# Fitting a minibinder to the active-site face of thioredoxin

The binder covered a largely nonpolar surface of thioredoxin from Planctomycetaceae, where an exposed tryptophan, a cysteine and a pair of prolines lay beside loops with backbone groups available for hydrogen bonding. Every structure and binding effect described here was computed, and however plausible, none was measured.

Target sequence: MSTSTQSAVLTLEDATFDVQVRQSKQPVLVDVWATWCPPCRILGPTIDALAEDFAGRAVIGKLDADQAPQTVSALGVSALPTVLIFQDGEVVKRLVGVHSKEAYTAVLDQLLD

Starting binder, 63 residues: DNAFFERYVREVDGYEVAVSRRGARWAVYARDEDGEEILMMIPPDPDIRTPEDALEEFRRLIQ

Modelled complex:
């Protein structure tokens, strides 16, 4: 862990996505969202809680679809929210729409076994 | 409420799916046979203009 974060949730951008996500040695959960997306706000507290639960063990990040169009297009995301879970630079799980915290936790737990 | 209130409901690959227009976007609510729910928004897309277009996009997303 090369940086300290005051918020446990990392803000992801087009410029840093490869380094922070694809090259990460830890699992990475990416919440793709937008300000105009009401279901995305429902997921917000869940993402915050996951970042606290998995601090130091997995990276929890948010990717604003309006601010990161190149990455969103490359990931093939066409509905929001979409959560992508990466391991070793590859997407191992794609969850389209709002899911429970338990659903995300189960995937991350399996990856950390 | 004609265009604003209209919801289109159809079964798609084991889901009961309701779509409703929200301006240039589409709200999607889907429920499978086990009662699991999926809520999402489809962003503005000039090729997604009708409820049938939105249902087809949902079908692509769940493949």
């Amino acid at each position: 862990m090369s940086t300290s974060t005051q918020s446990a949730v990392l803000t992801l951008e087009d410029a840093t996505f490869d380094v922070q996500v694809r090259q990460s040695k830890q699992p990475v959960l990416v919440d793709v969202w937008a300000t105009w997306c009401p279901p995305c706000r429902i997921l917000g507290p869940t993402i915050d809680a996951l970042a606290e639960d998995f601090a130091g063990r997995a990276v929890i990040g948010k990717l604003d679809a309006d601010q990161a169009p190149q990455t969103v297009s490359a990931l093939g995301v066409s509905a929001l929210p979409t959560v992508l879970i990466f391991q070793d630079g590859e997407v191992v799980k794609r969850l389209v729409g709002v899911h429970s915290k338990e659903a995300y936790t189960a995937v991350l737990d399996q990856l950390l076994d | 409420d004609n265009a604003f209130f209209e919801r289109y409901v159809r079964e798609v690959d084991g889901y009961e799916v309701a779509v409703s227009r929200r301006g240039a976007r589409w709200a999607v609510y889907a429920r499978d046979e086990d009662g699991e729910e999926i809520l999402m928004m489809i962003p503005p897309d000039p090729d997604i203009r009708t409820p049938e277009d939105a249902l087809e996009e949902f079908r692509r997303l769940i493949q």

The binder's fourth strand supplied most of the starting interface. Its Ile38 rested on target Gly97, Leu39 on Pro39 and Val98, Met40 on Val96 and Gly97, and Met41 on Cys37, Pro38 and Pro39. Backbone hydrogen bonds joined binder Leu39 to target Val98 and binder Met41 to target Leu80. Around this strand, binder Arg25 and Pro43 met target Trp36, while target Ser78 touched Pro43 and formed a hydrogen bond with binder Glu57.

Each candidate was made from, and compared with, the best design so far, called the reference. All replacements were in the binder.

## 1. Met40 to Ile and Met41 to Val

Replacing Met40 with Ile and Met41 with Val appeared to impair predicted binding. The two methionines had covered target Val96, Gly97 and the Cys37–Pro39 segment, and without them the binder could not be placed reliably. Branched residues suit strands, but these may have lacked the reach of methionine. Neither could be blamed individually, and the starting design remained the reference.

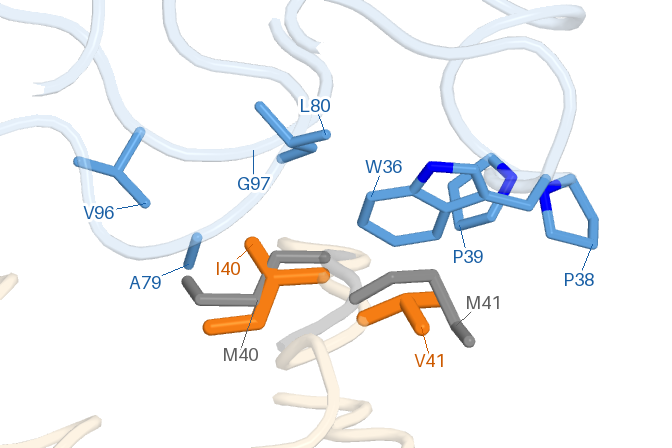
Met40 to Ile and Met41 to Val near target Trp36, Pro38, Pro39 and Val96, with old side chains gray, new ones orange and target residues blue. Only one of the repeated predictions is pictured each time, with dashes for its possible hydrogen bonds; the discussion ignores those that don't recur across predictions.

## 2. Leu61 to Met

In predicted binding, the Leu61 to Met variant underperformed the reference. Leu61, on the binder's helix, had only grazed target Ser78, Ala79 and Val96, yet the variant yielded no dependable complex. Such light contacts did not explain the loss, although leucine may have helped seat the helix against the binder's sheet. Leu61 was retained.

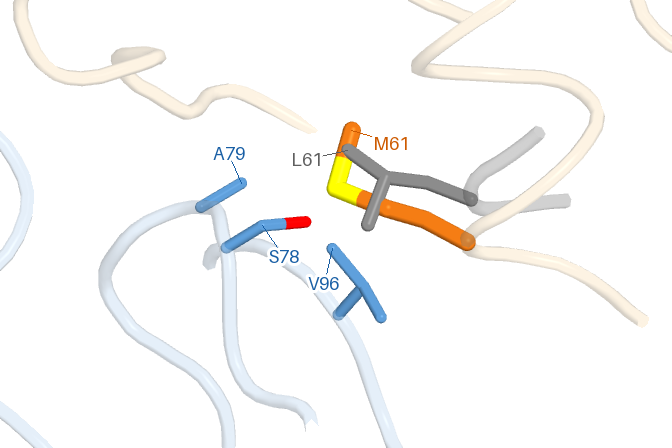
Leu61 to Met beside target Ser78, Ala79 and Val96.

## 3. Arg25 to Trp and Leu39 to Lys

For Arg25 to Trp with Leu39 to Lys, the computed verdict was worse. Arg25, on the third strand, had lain against target Trp36, and Leu39 against target Pro39 and Val98. The new arrangement was uncertain. Either a bulky ring at one site or a charge at the other, nonpolar site could have been responsible, and both were discarded.

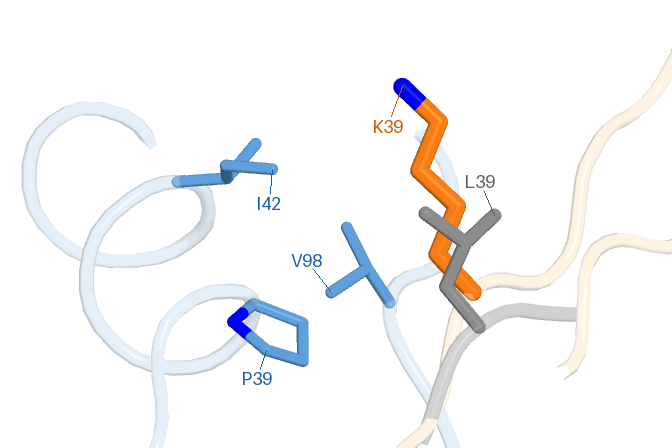
Leu39 to Lys beside target Pro39, Ile42 and Val98.

## 4. Arg25 to Ile and Met40 to Phe

Put simply, Arg25 to Ile with Met40 to Phe was predicted to make the binder stick more tightly. Ile25 kept the contact with target Trp36. Phe40 lay against target Ala79 and Val96, whereas methionine had met Val96 and Gly97. A rigid aromatic ring plausibly filled the space between these small nonpolar side chains, though this comparison alone could not divide the credit. Both replacements entered the reference, in which binder Leu61 now rested on target Val96.

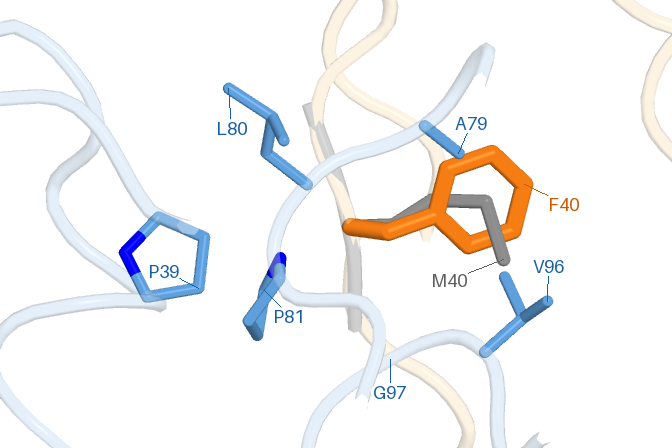
Met40 to Phe among target Ala79, Pro81, Val96 and Gly97.

## 5. Ile25 to Glu and Glu37 to Val

As modelled, Ile25 to Glu with Glu37 to Val was a large loss for binding. Position 25 still met target Trp36, and position 37, on the fourth strand, still only brushed target Val98, so the contacts offered no explanation. A carboxylate may have been a poor partner for the tryptophan ring, but its effect was not isolated. The reference stood.

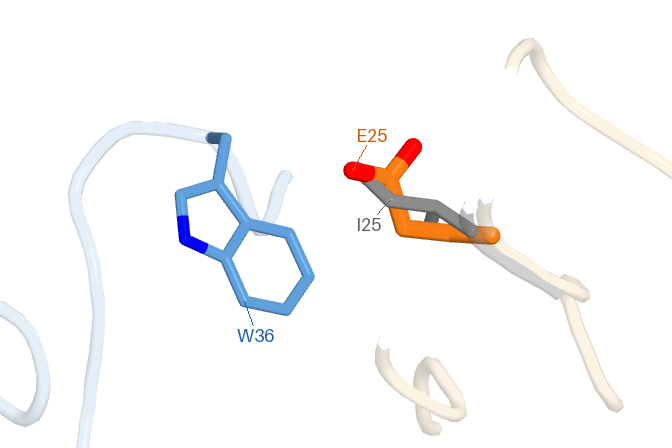
Ile25 to Glu beside target Trp36.

## 6. Phe40 to Ile and Leu61 to Met

Phe40 was changed to Ile and Leu61 to Met, and the predicted outcome was a steep decline. Both original residues had touched target Val96, with Phe40 also reaching Ala79. No trustworthy binding position emerged for the variant. Altering both probably disrupted a shared nonpolar patch, and neither replacement was kept.

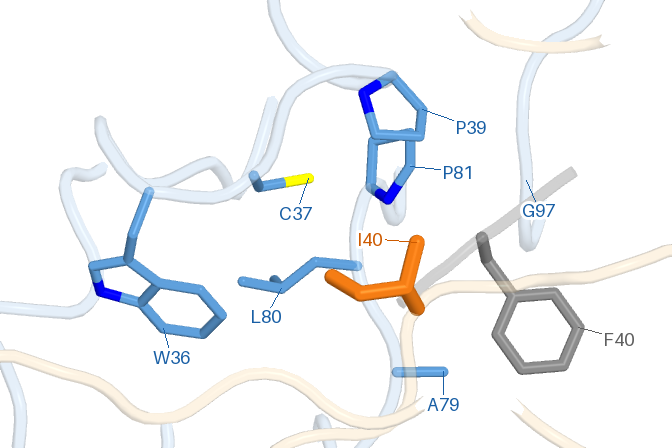
Phe40 to Ile near target Ala79, Leu80, Pro81 and Gly97.

## 7. Phe40 to Met

Phe40 to Met appeared to weaken computed binding. Methionine reached target Ala79 and Val96, as the ring had, and Gly97 as well. Touching more residues was therefore no guarantee of a better fit, perhaps because a flexible chain filled the space less firmly. This single reversal showed that phenylalanine itself contributed, and it stayed.

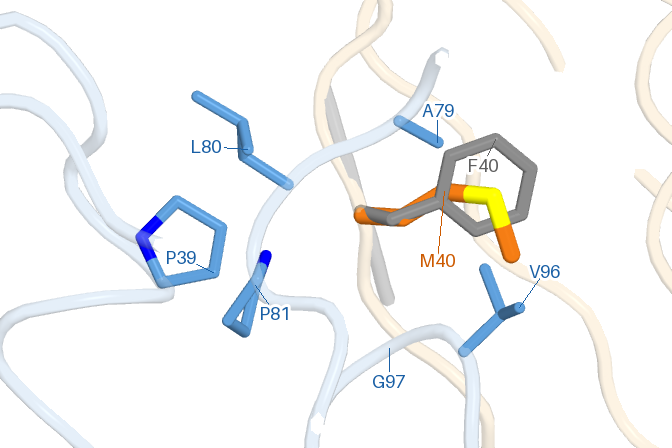
Phe40 to Met among target Ala79, Val96 and Gly97.

## 8. Leu61 to Gly

The Leu61 to Gly variant fell far short of the reference in predicted binding. The side chain that had rested on target Val96 was gone, and the complex could not be modelled with confidence. Glycine also tends to destabilize helices, so both fold and interface may have suffered. Leucine was kept.

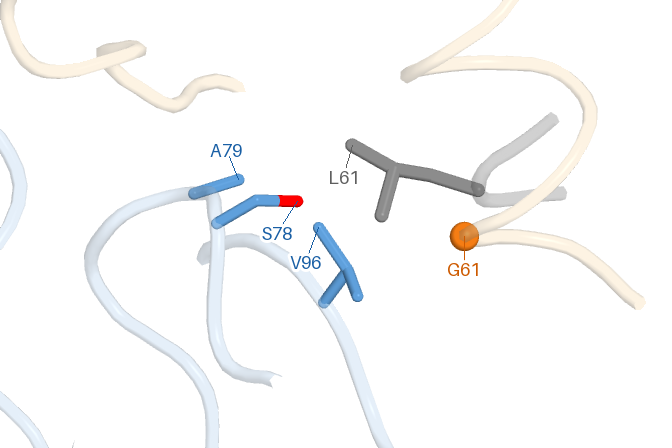
Leu61 to Gly beside target Ser78, Ala79 and Val96.

## 9. Leu39 to Val and Phe40 to Tyr

For Leu39 to Val with Phe40 to Tyr, the prediction was weaker binding. Val39 preserved the contact with target Pro39 and the backbone bond to Val98, and Tyr40 still met target Ala79 and Val96. Elsewhere, however, binder Arg60 lost a hydrogen bond to target Ser78. The added hydroxyl or the shorter valine may have shifted the fit, and the pair was dropped.

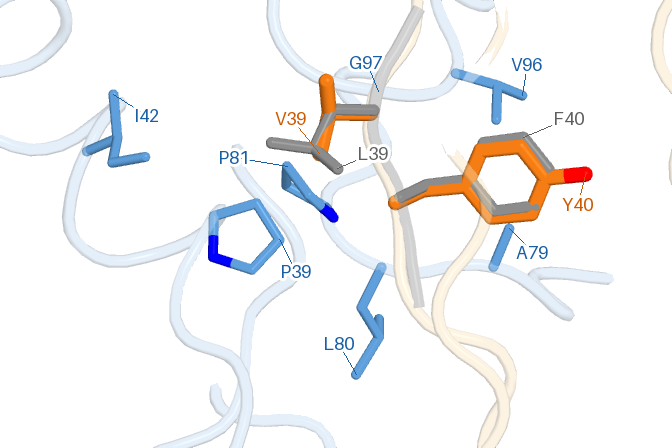
Leu39 to Val and Phe40 to Tyr near target Pro39, Ile42, Ala79 and Val96.

## 10. Pro43 to Met

Pro43 to Met was predicted to make the binder hold the target more tightly. In the loop after the fourth strand, proline had touched target Trp36, Ser78 and Leu80. Methionine kept the latter two contacts, extended to Val72 and Val77, and formed a backbone hydrogen bond with Ser78. Binder Phe40 also gained a contact with target Gly97.

Proline has no backbone amide hydrogen, so the replacement plausibly supplied both a hydrogen-bond donor and a longer nonpolar side chain. This candidate became the reference.

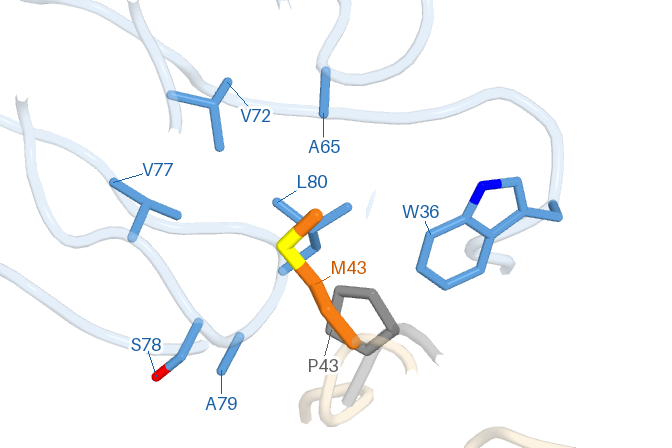
Pro43 to Met among target Trp36, Val72, Val77, Ser78 and Leu80.

## 11. Ile25 to Phe and Met43 to Gln

By computation, Ile25 to Phe with Met43 to Gln amounted to a large loss for binding. Phe25 remained against target Trp36. Gln43 touched Trp36 and kept the backbone bond to target Ser78, but lost Val72, Val77 and Leu80. This suggested that nonpolar packing mattered in addition to the bond, although Phe25 may have shared the blame. Neither was adopted.

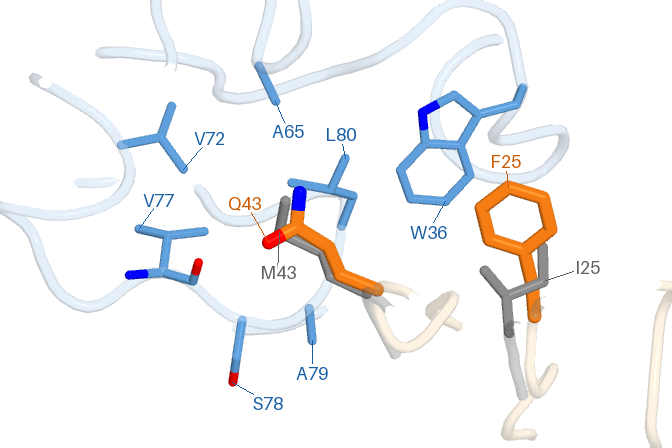
Ile25 to Phe and Met43 to Gln near target Trp36, Val72, Ser78 and Leu80.

## 12. Leu39 to Gln and Met43 to Pro

Changing Leu39 to Gln and Met43 to Pro brought a decline in predicted binding. Gln39 held on to target Pro39 and the backbone bond to Val98, which it now also lay against. Pro43 touched target Trp36 and Leu80 but gave up Val72, Val77 and the Ser78 bond. Those losses were the likelier cause, in keeping with candidate 10, and the reference was unchanged.

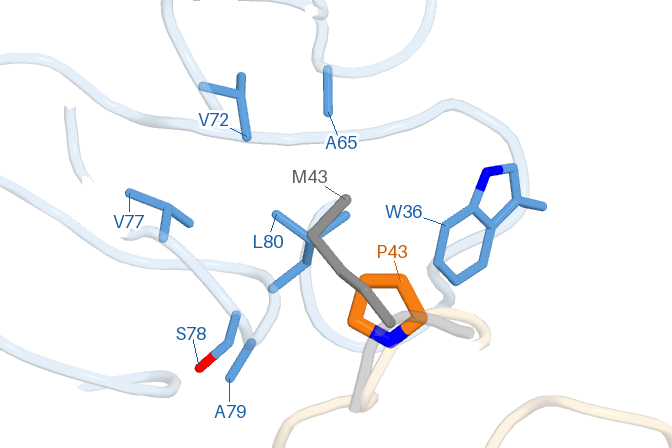
Met43 to Pro among target Trp36, Val72, Val77, Ser78 and Leu80.

## 13. Tyr8 to Thr and Ile25 to Lys

Tyr8 to Thr with Ile25 to Lys appeared to improve modelled binding. Position 8, on the first strand, made no lasting target contact before or after, and Lys25 met target Trp36 as isoleucine had. Lysine can lay its hydrocarbon chain along a tryptophan and bring a positive charge near the ring. That was only an inference, since the contact partners were unchanged and Thr8 might have acted through the fold. Both were carried forward.

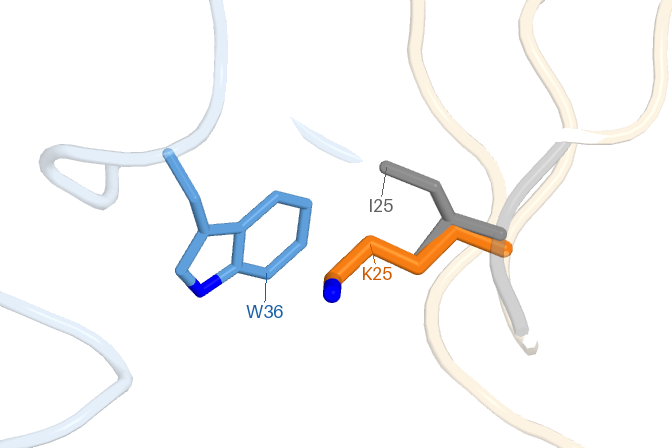
Ile25 to Lys beside target Trp36.

## 14. Glu6 to Thr and Phe40 to Met

The variant combining Glu6 to Thr with Phe40 to Met greatly underperformed the new reference in predicted binding. Glu6 lay in a loop without persistent target contact, whereas Phe40 had covered target Ala79, Val96 and Gly97. The variant's placement was unresolved, and removal of the ring seemed the more probable cause. Both replacements were set aside.

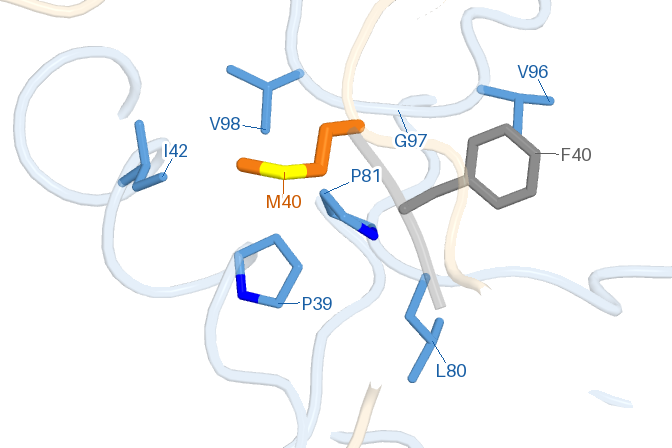
Phe40 to Met near target Pro81, Val96, Gly97 and Val98.

## 15. Phe40 to Met

For Phe40 to Met alone, the computed verdict was far worse. With the ring removed from target Ala79, Val96 and Gly97, there was again no reliable complex, so the preceding loss did not require Thr6. The penalty exceeded that in candidate 7, suggesting that a residue's value depended on the surrounding sequence. Phe40 remained.

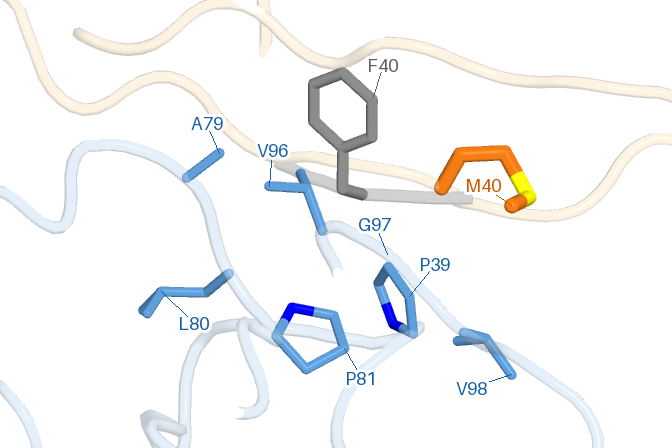
Phe40 to Met, with the variant laid onto the earlier design's pose, near target Ala79, Val96 and Gly97.

## 16. Arg60 to Ser and Leu61 to Ile

Arg60 to Ser with Leu61 to Ile was predicted to loosen the binder's grip. On the helix, Ile61 still met target Val96, but Ser60 lost arginine's hydrogen bond to target Ser78 and found no regular partner. Serine was probably too short, and both new residues also favor helices less than the old ones. Neither was retained.

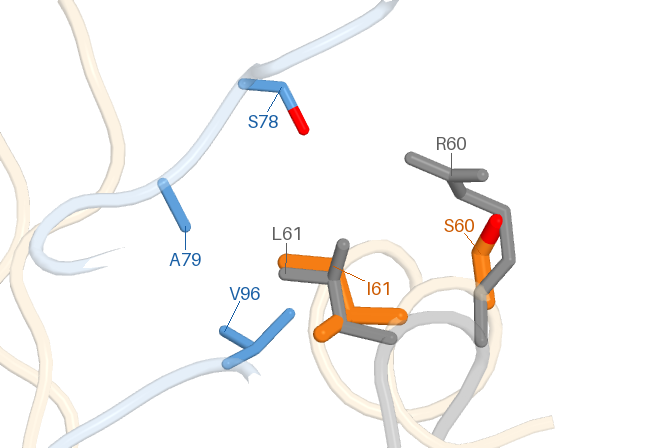
Arg60 to Ser and Leu61 to Ile beside target Ser78, Ala79 and Val96.

## The final design and the target's preferences

Candidate 13 was the best overall. It differed from the start by Tyr8 to Thr, Arg25 to Lys, Met40 to Phe and Pro43 to Met. Its predicted binding was far better, and its interface was modelled with confidence.

Final binder: DNAFFERTVREVDGYEVAVSRRGAKWAVYARDEDGEEILFMIMPDPDIRTPEDALEEFRRLIQ

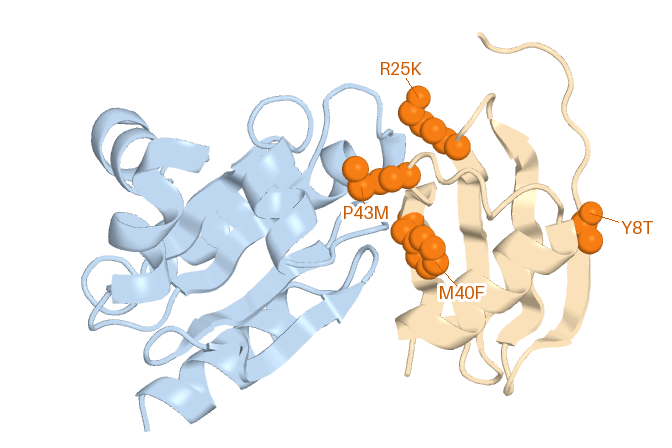
The final complex, with the target pale blue, the binder pale orange and side chains that differ from the start shown as orange spheres.

The predictions favored a binder anchored by backbone hydrogen bonds from positions 39, 41 and 43 to target Val98, Leu80 and Ser78, respectively, and lined with nonpolar side chains. The clearest preferences were phenylalanine at 40, over target Ala79, Val96 and Gly97, and methionine at 43, reaching target Trp36, Val72 and Leu80. Binder Leu39 on target Pro39, and Met41 across target Trp36 to Pro39, completed the core, though they were varied only in pairs.

At the rim, the predictions favored binder Leu61 against target Val96 and, less certainly, Lys25 against target Trp36. The long polar side chains of binder Arg60 and the untested Glu57 supplied hydrogen bonds to target Ser78. Single replacements argued against methionine at 40, proline at 43, and glycine or methionine at 61. Paired replacements cautioned, more tentatively, against glutamate or aromatic rings at 25, isoleucine or tyrosine at 40, serine at 60, and shorter or more polar side chains in the core.